Designing a nanobody against the kinase RsbW

The site on RsbW, a serine-protein kinase from Pseudonocardiaceae, mixes two kinds of chemistry. Its helices display greasy methionine, isoleucine and leucine side chains alongside acids and arginines. A binder has to cover the greasy surface without stripping water from charged groups and leaving them unpaired.

Target sequence: MSEVGTSPVVRAHGVRAVEVKVFADAEQVPLLRSFAADIAMRLDFDLDAIEDLRMAVDEACSLLVRAAVPGSALACGFEPGEQVITVRVGVDATGPTPPSADAMGWQILTTLAQGVTERVEPAGGGHRVTIELTSGPAGIDSP

Starting nanobody: EVQLLESGGGLVQPGGSLRLSCAASGFTFSKSTMSWVRQAPGKGPEWVSGIIGSGSGTYYADSVKGRFTISRDNSKNTLYLQMNSLRAEDTAVYYCARSEESSLGLELEYRGQGTLVTVSS

Folding the sequences together gives this model.
């Protein structure tokens, strides 16, 4: 079962921060990538930038789902900023292995976004693992 | 059953060109994101390039950007990699890989034997 929570307070032409939480399950990732595409479209990202962000969110979420404690949640926050959007995804993980341990998956993710960082922190009896993406309104290969 | 068959590798001098092909079957090719992955002797696999199902979105590792061009022909279920301005560091076995719909990196499937590209004087 999945739960999707959003808190969209959208001013006339602005986009506010939105947070979505679903079960950490591969079947739920398409919802998050669709939401990312919608937000990017509202921020006037060009077509290439929308696709890049959608694929980056898909990849980041997929990396995290593999590490997640069974039955736990995948949280995804979208935070518009000046000339960028910041996306923070996170799970409660079974161990301390960072997402970058998957070198190829990480390489792909860093190709799709302007900035990518990770964090692994102790949390309760386990670990909180997060990926933070930043992207701008023009595609990665735009001048 | 997914099958991927790479071809087109060979020996080439620095600055030369090669075109790799990958014949695909056993899945809906036009709906899959496809990638080229290479593995140099003694190194782990390195993602080279990817292309979305329609062919309109293409992605490249920094090490090959501007020199390599990925393409696909969905009517022939074939993926291509045009490699220009080849360098010694491009020497590797090149694999065609397919992604599941939900991920580029974690769902890459390498089913073929790959094709060897050797760039040497």
């Amino acid at each position: 079962m999945s739960e999707v929570g959003t808190s969209p307070v959208v001013r006339a032409h602005g986009v506010r921060a939105v947070e979505v939480k679903v079960f950490a399950d591969a079947e739920q990732v398409p919802l998050l990538r669709s939401f990312a595409a919608d937000i990017a479209m509202r921020l006037d990202f060009d077509l290439d930038a929308i696709e890049d962000l959608r694929m980056a969110v898909d990849e980041a979420c997929s990396l995290l789902v593999r590490a997640a404690v069974p039955g736990s949640a995948l949280a995804c926050g979208f935070e518009p900023g000046e000339q960028v959007i910041t996306v923070r995804v996170g799970v409660d993980a079974t161990g301390p292995t960072p997402p970058s341990a998957d070198a190829m998956g990480w390489q792909i993710l860093t190709t799709l976004a302007q900035g990518v960082t990770e964090r692994v922190e102790p949390a309760g009896g386990g670990h909180r693992v997060t990926i933070e993406l930043t992207s701008g309104p023009a595609g990665i290969d735009s001048p | 059953e997914v099958q991927l068959l790479e071809s087109g590798g060979g020996l080439v001098q620095p600055g030369g060109s090669l075109r790799l092909s990958c014949a695909a079957s056993g899945f809906t090719f036009s709906k899959s994101t496809m990638s080229w992955v290479r593995q140099a002797p003694g190194k782990g696999p390195e993602w080279v390039s990817g292309i979305i199902g329609s062919g309109s979105g293409t992605y490249y590792a920094d090490s090959v950007k501007g020199r390599f061009t990925i393409s696909r022909d969905n009517s022939k279920n074939t993926l291509y990699l045009q490699m220009n301005s080849l360098r010694a560091e491009d020497t590797a076995v090149y694999y065609c890989a397919r992604s599941e719909e939900s991920s580029l990196g974690l769902e890459l499937e390498y089913r073929g034997q790959g094709t060897l590209v050797t760039v040497s004087s």

At the start, the nanobody's framework residues V37, P45 and W47 gather around target M104. In its CDR2 loop, I52 rests on target M55, while Y59 hydrogen-bonds to target D52 and touches T111 and L112. In CDR3, L104 lies against target M55, I108 and L112, and the loop's backbone bonds to target E59 and R66.

Structures and outcomes here are computed rather than measured, with each effect read by comparing predicted interfaces. Every variant is made from, and judged against, the best design so far, called the parent.

1. With Y to V at position 59 and L to I at position 104, the variant's predicted binding falls below the parent's. Valine cannot make tyrosine's hydrogen bond to target D52, and isoleucine reshapes a contact with target M55, I108 and L112. The variant cannot be placed reliably on the target, so either swap could be responsible.

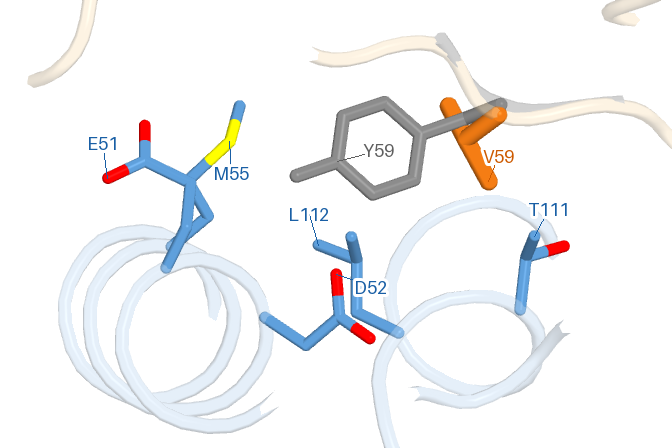
Y to V at position 59, with the variant laid onto the parent's pose, shows the old side chain in gray, the new in orange, and target residues including D52, T111 and L112 in blue. Each close-up shows one of several predicted models, with close polar atoms joined by dashes; the discussion ignores those that don't recur across predictions.

2. After L to G at position 106, the nanobody is predicted to bind better. Leucine's contacts with target S62 and L63 disappear, as does binder I52's contact with target M55, but the backbone hydrogen bond to target R66 survives. Lost contacts do not explain a gain; perhaps glycine lets the loop settle with less strain. This variant becomes the parent.

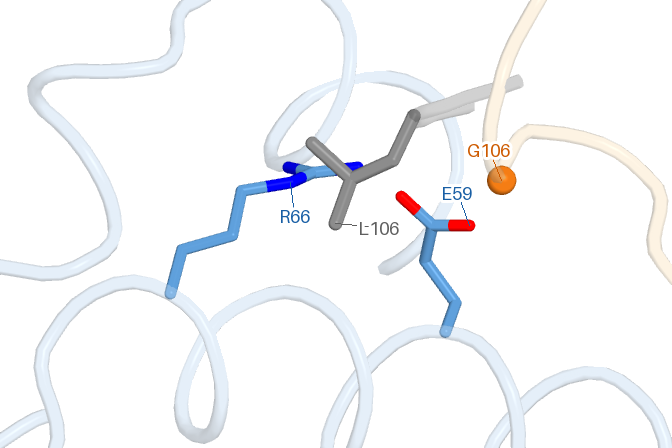
L to G at position 106 near target E59 and R66, with the old binder laid onto the new pose.

3. The variant with Y to R at position 59 and S to D at position 103 is expected to perform far worse than the parent. The original side chains hydrogen-bond to target D52 and D58, respectively. An aspartate beside D58 could be repelled, but no dependable pose emerges and the two effects cannot be separated.

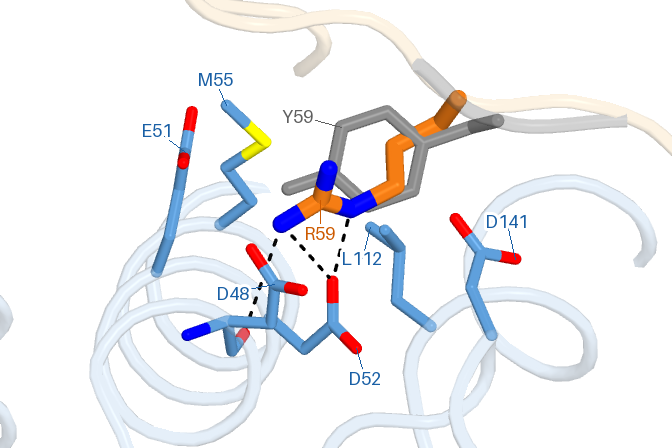
Y to R at position 59, with target D48, D52, M55 and L112.

4. For G to Y at position 106, predicted binding deteriorates sharply. Glycine bonds to target R66 through its backbone, while the tyrosine variant has no trustworthy placement. Since leucine also ranks below glycine, this part of the loop probably accommodates bulk poorly.

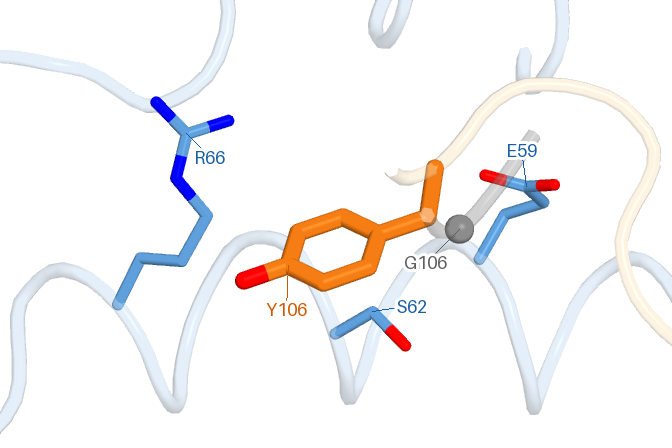
G to Y at position 106 beside target E59, S62 and R66.

5. With G to R at position 57, modelled binding far outperforms the parent's. Glycine makes no consistent contact, whereas arginine lies against target D48 and forms salt bridges with target D48, D52 and D141. A positive side chain suits this acidic patch, although the gain could also come from covering surface that glycine leaves bare. The swap is carried forward.

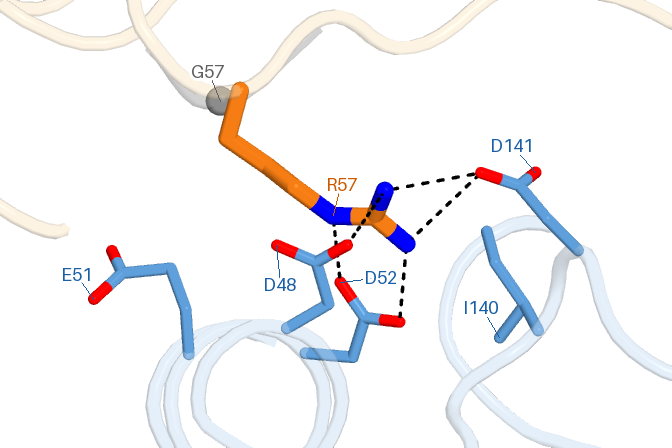
G to R at position 57 among target D48, D52 and D141.

6. As for Y to V at position 59 with L to Y at position 104, the nanobody ends up with weaker predicted binding. Binder V59 still touches target L112 but gives up I140 and the hydrogen bond to D52. Binder Y104 meets target M55 and L112, where leucine meets I108 and L112. Either change could account for the drop.

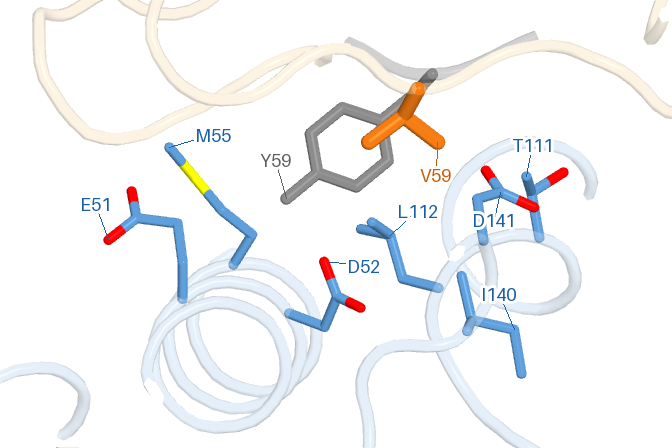
Y to V at position 59, with target D52, L112 and I140.

7. The variant with Y to K at position 59 is predicted to perform worse than the parent. Lysine forms a salt bridge with target D52, stays against L112 and bonds to the backbone of target I140, as binder R57 now does too. These polar links apparently cannot replace tyrosine, which offers both a broad ring for packing and a hydroxyl for the acid.

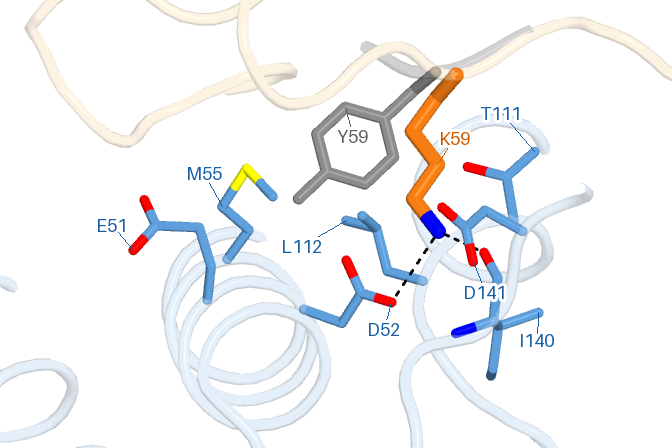
Y to K at position 59 near target D52, L112 and I140.

8. For Y to F at position 59 with L to R at position 104, computed binding deteriorates greatly. Binder F59 loses the bond to target D52 and sits on I108, T111 and L112. Binder R104 abandons leucine's greasy partners and only grazes target A26. The whole nanobody shifts: I52 and R57 gain contacts, but V37 leaves target M104, and W47 loses target I108 and its bond to Q107. A charge in a hydrophobic spot may drive this, though neither swap is tested alone.

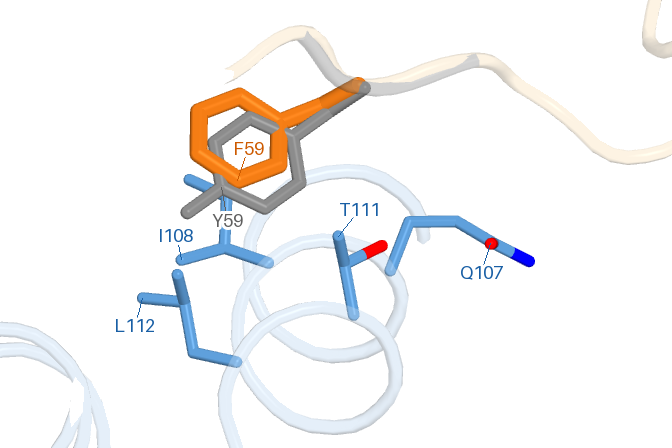
Y to F at position 59 near target I108, T111 and L112, with the old binder laid onto the new pose.

9. With S to E at position 102 and G to H at position 105, predicted binding parallels the parent's. Binder E102 turns a hydrogen bond with target R54 into a salt bridge. Binder H105 keeps the backbone bond to target E59, adds another hydrogen bond to it, and leans on E59 and S62. The cost of dehydrating polar groups may cancel these additions. Neither swap is kept.

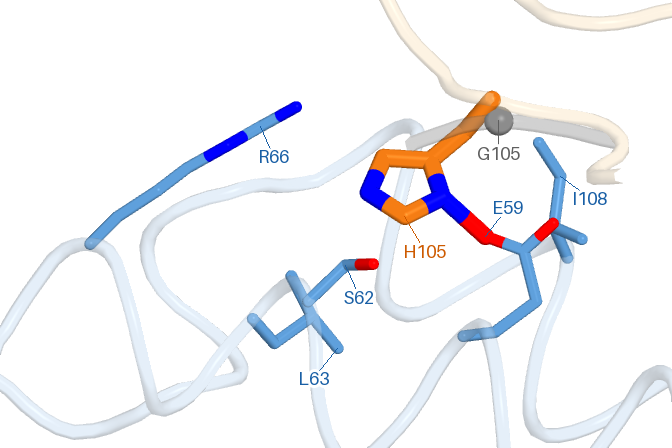
G to H at position 105 beside target E59, S62 and R66.

10. After I to Y at position 52 and G to L at position 106, the nanobody is expected to bind worse. Binder Y52 presses against target E51 and M55, which isoleucine only brushes, and hydrogen-bonds to E51. Binder L106 touches target S62, while binder Y59 loses its packing against target D52. Variant 2 makes leucine a likely culprit, but the new tyrosine may contribute.

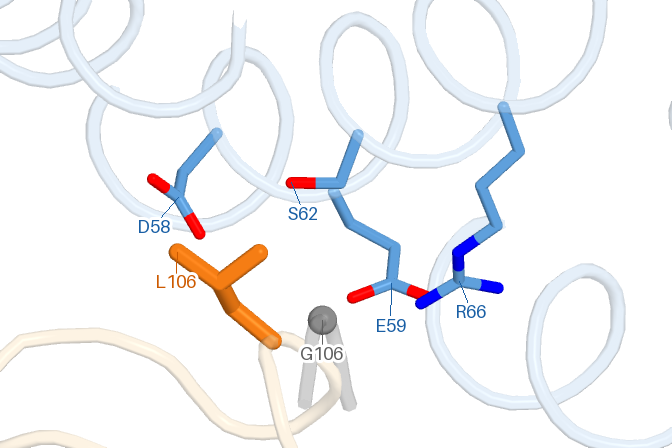
G to L at position 106, with target E59, S62 and R66.

11. The variant with I to M at position 52 performs on par with the parent in the prediction. Flexible methionine settles against target E51, where isoleucine only skims E51 and M55. That contact appears to be worth little, and the parent stays.

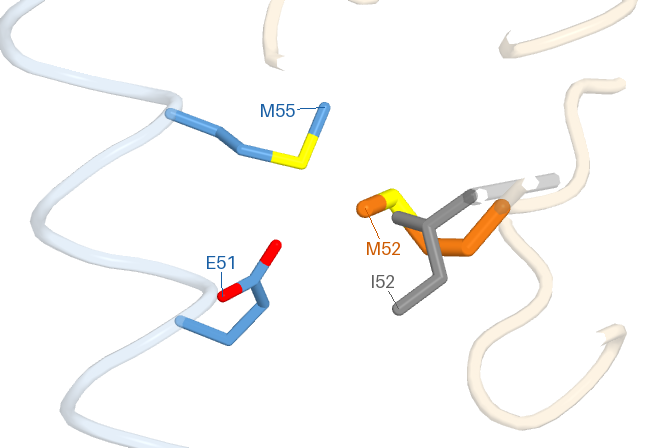
I to M at position 52 next to target E51 and M55.

12. For S to R at position 103, predicted binding is essentially unchanged. Serine's hydrogen bond to target D58 gives way to a salt bridge and packing there, plus a hydrogen bond to target S62. Both side chains suit the acid, and immobilizing a long arginine may cost what it earns. Serine remains.

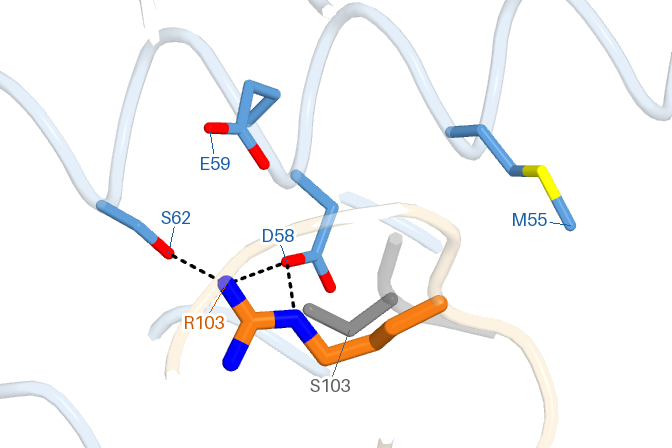
S to R at position 103 near target D58 and S62.

13. With Y to F at position 59 and S to N at position 102, modelled binding underperforms the parent's. Binder F59 contacts target M55 and L112 but loses I140 and has no hydroxyl for D52. Binder N102 stays against target R33 without serine's bond to R54. Each swap removes a hydrogen bond, and either loss could matter.

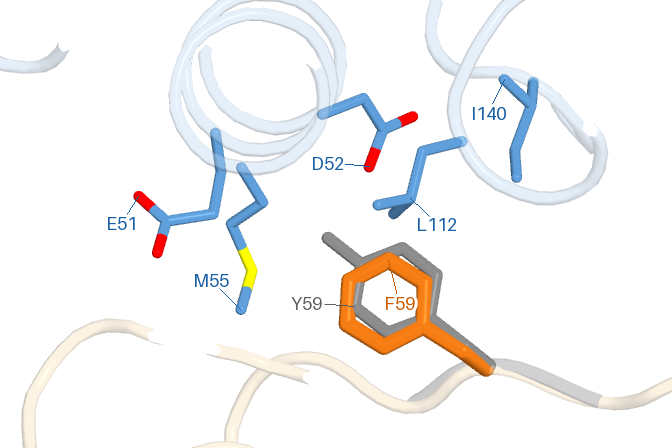
Y to F at position 59, with target D52, M55, L112 and I140.

14. As for T to N at position 33, in CDR1, the nanobody is predicted to bind about as well as before. Both side chains hardly reach target M55. Elsewhere, binder I52 and R57 gain contact with target E51, and binder S102 leaves target R33 and R54 to take over the D58 bond from binder S103. These exchanges seem to balance, and threonine stays.

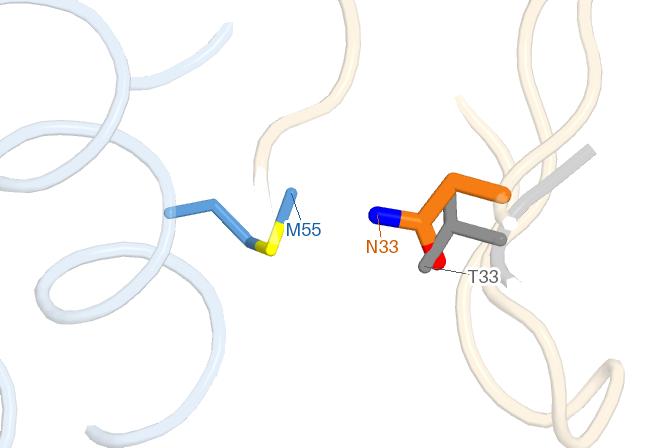
T to N at position 33 beside target M55.

15. The variant with I to T at position 52 and S to G at position 102 is predicted to perform better than the parent. Binder T52 rests on target E51, and binder Y59 gains contact with target M55. Binder G102 trades serine's hold on target R33 and R54 for glancing contacts. Smaller residues may let the loops seat more comfortably, but neither swap can claim the credit alone. Both are carried forward.

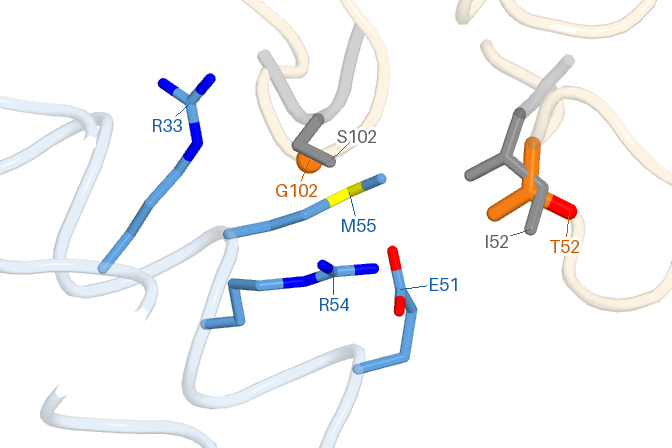
S to G at position 102 and I to T at position 52, with target R33, E51, R54 and M55.

16. For R to I at position 57, computed binding holds roughly steady. Isoleucine gives up the salt bridges to target D48 and D52 but lies against D48 and E51. Binder Y59 also loses target I140, and binder E100 comes near the like-charged target D58. The tie suggests that occupying this spot matters more than carrying a positive charge. The parent keeps arginine.

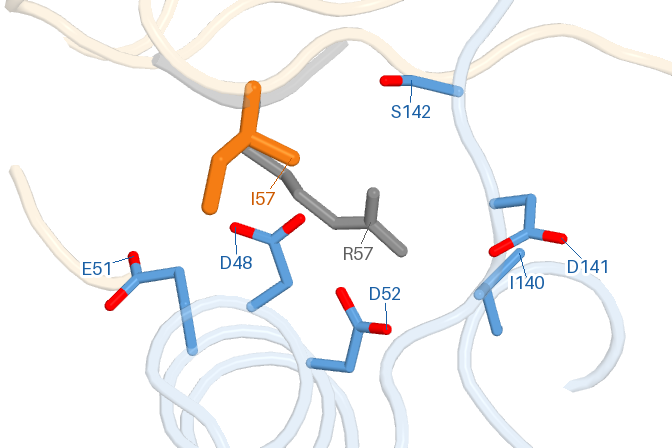
R to I at position 57 among target D48, E51 and D52.

The best design overall is variant 15, which carries T52, R57, G102 and G106. Its interface is modelled with confidence, and its predicted binding is far better than that of the start.

Final sequence: EVQLLESGGGLVQPGGSLRLSCAASGFTFSKSTMSWVRQAPGKGPEWVSGITGSGSRTYYADSVKGRFTISRDNSKNTLYLQMNSLRAEDTAVYYCARSEEGSLGGELEYRGQGTLVTVSS

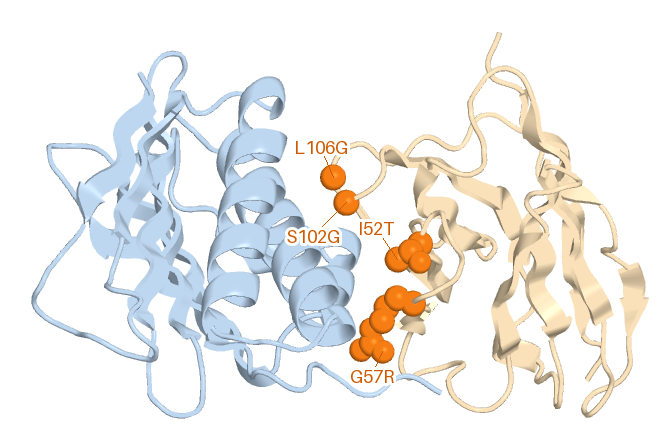
The final complex, with the target in pale blue, the binder in pale orange and side chains that differ from the start as orange spheres.

The predictions favor a binder that covers the target's hydrophobic surface. Framework V37 and W47 sit on target M104, while binder L104 meets target M55, I108 and L112. Every variant replacing that leucine fares worse, though each also changes position 59. There the preference is for tyrosine, which packs broadly while hydrogen-bonding to target D52. Position 57 benefits from a side chain that reaches target D48, with arginine and isoleucine serving about equally.

In CDR3, binder E100 pairs with target R33, serine or arginine at 103 satisfies target D58, and the backbone at 105 and 106 bonds to target E59. The predictions favor glycine at 106, along with the combination of G102 and CDR2's T52. They argue against bulk at 106, replacing Y59 and, less certainly, an acid at 103 or a positive charge at 104. An added salt bridge is not enough reason to keep a swap, since several appear here with no gain in predicted binding.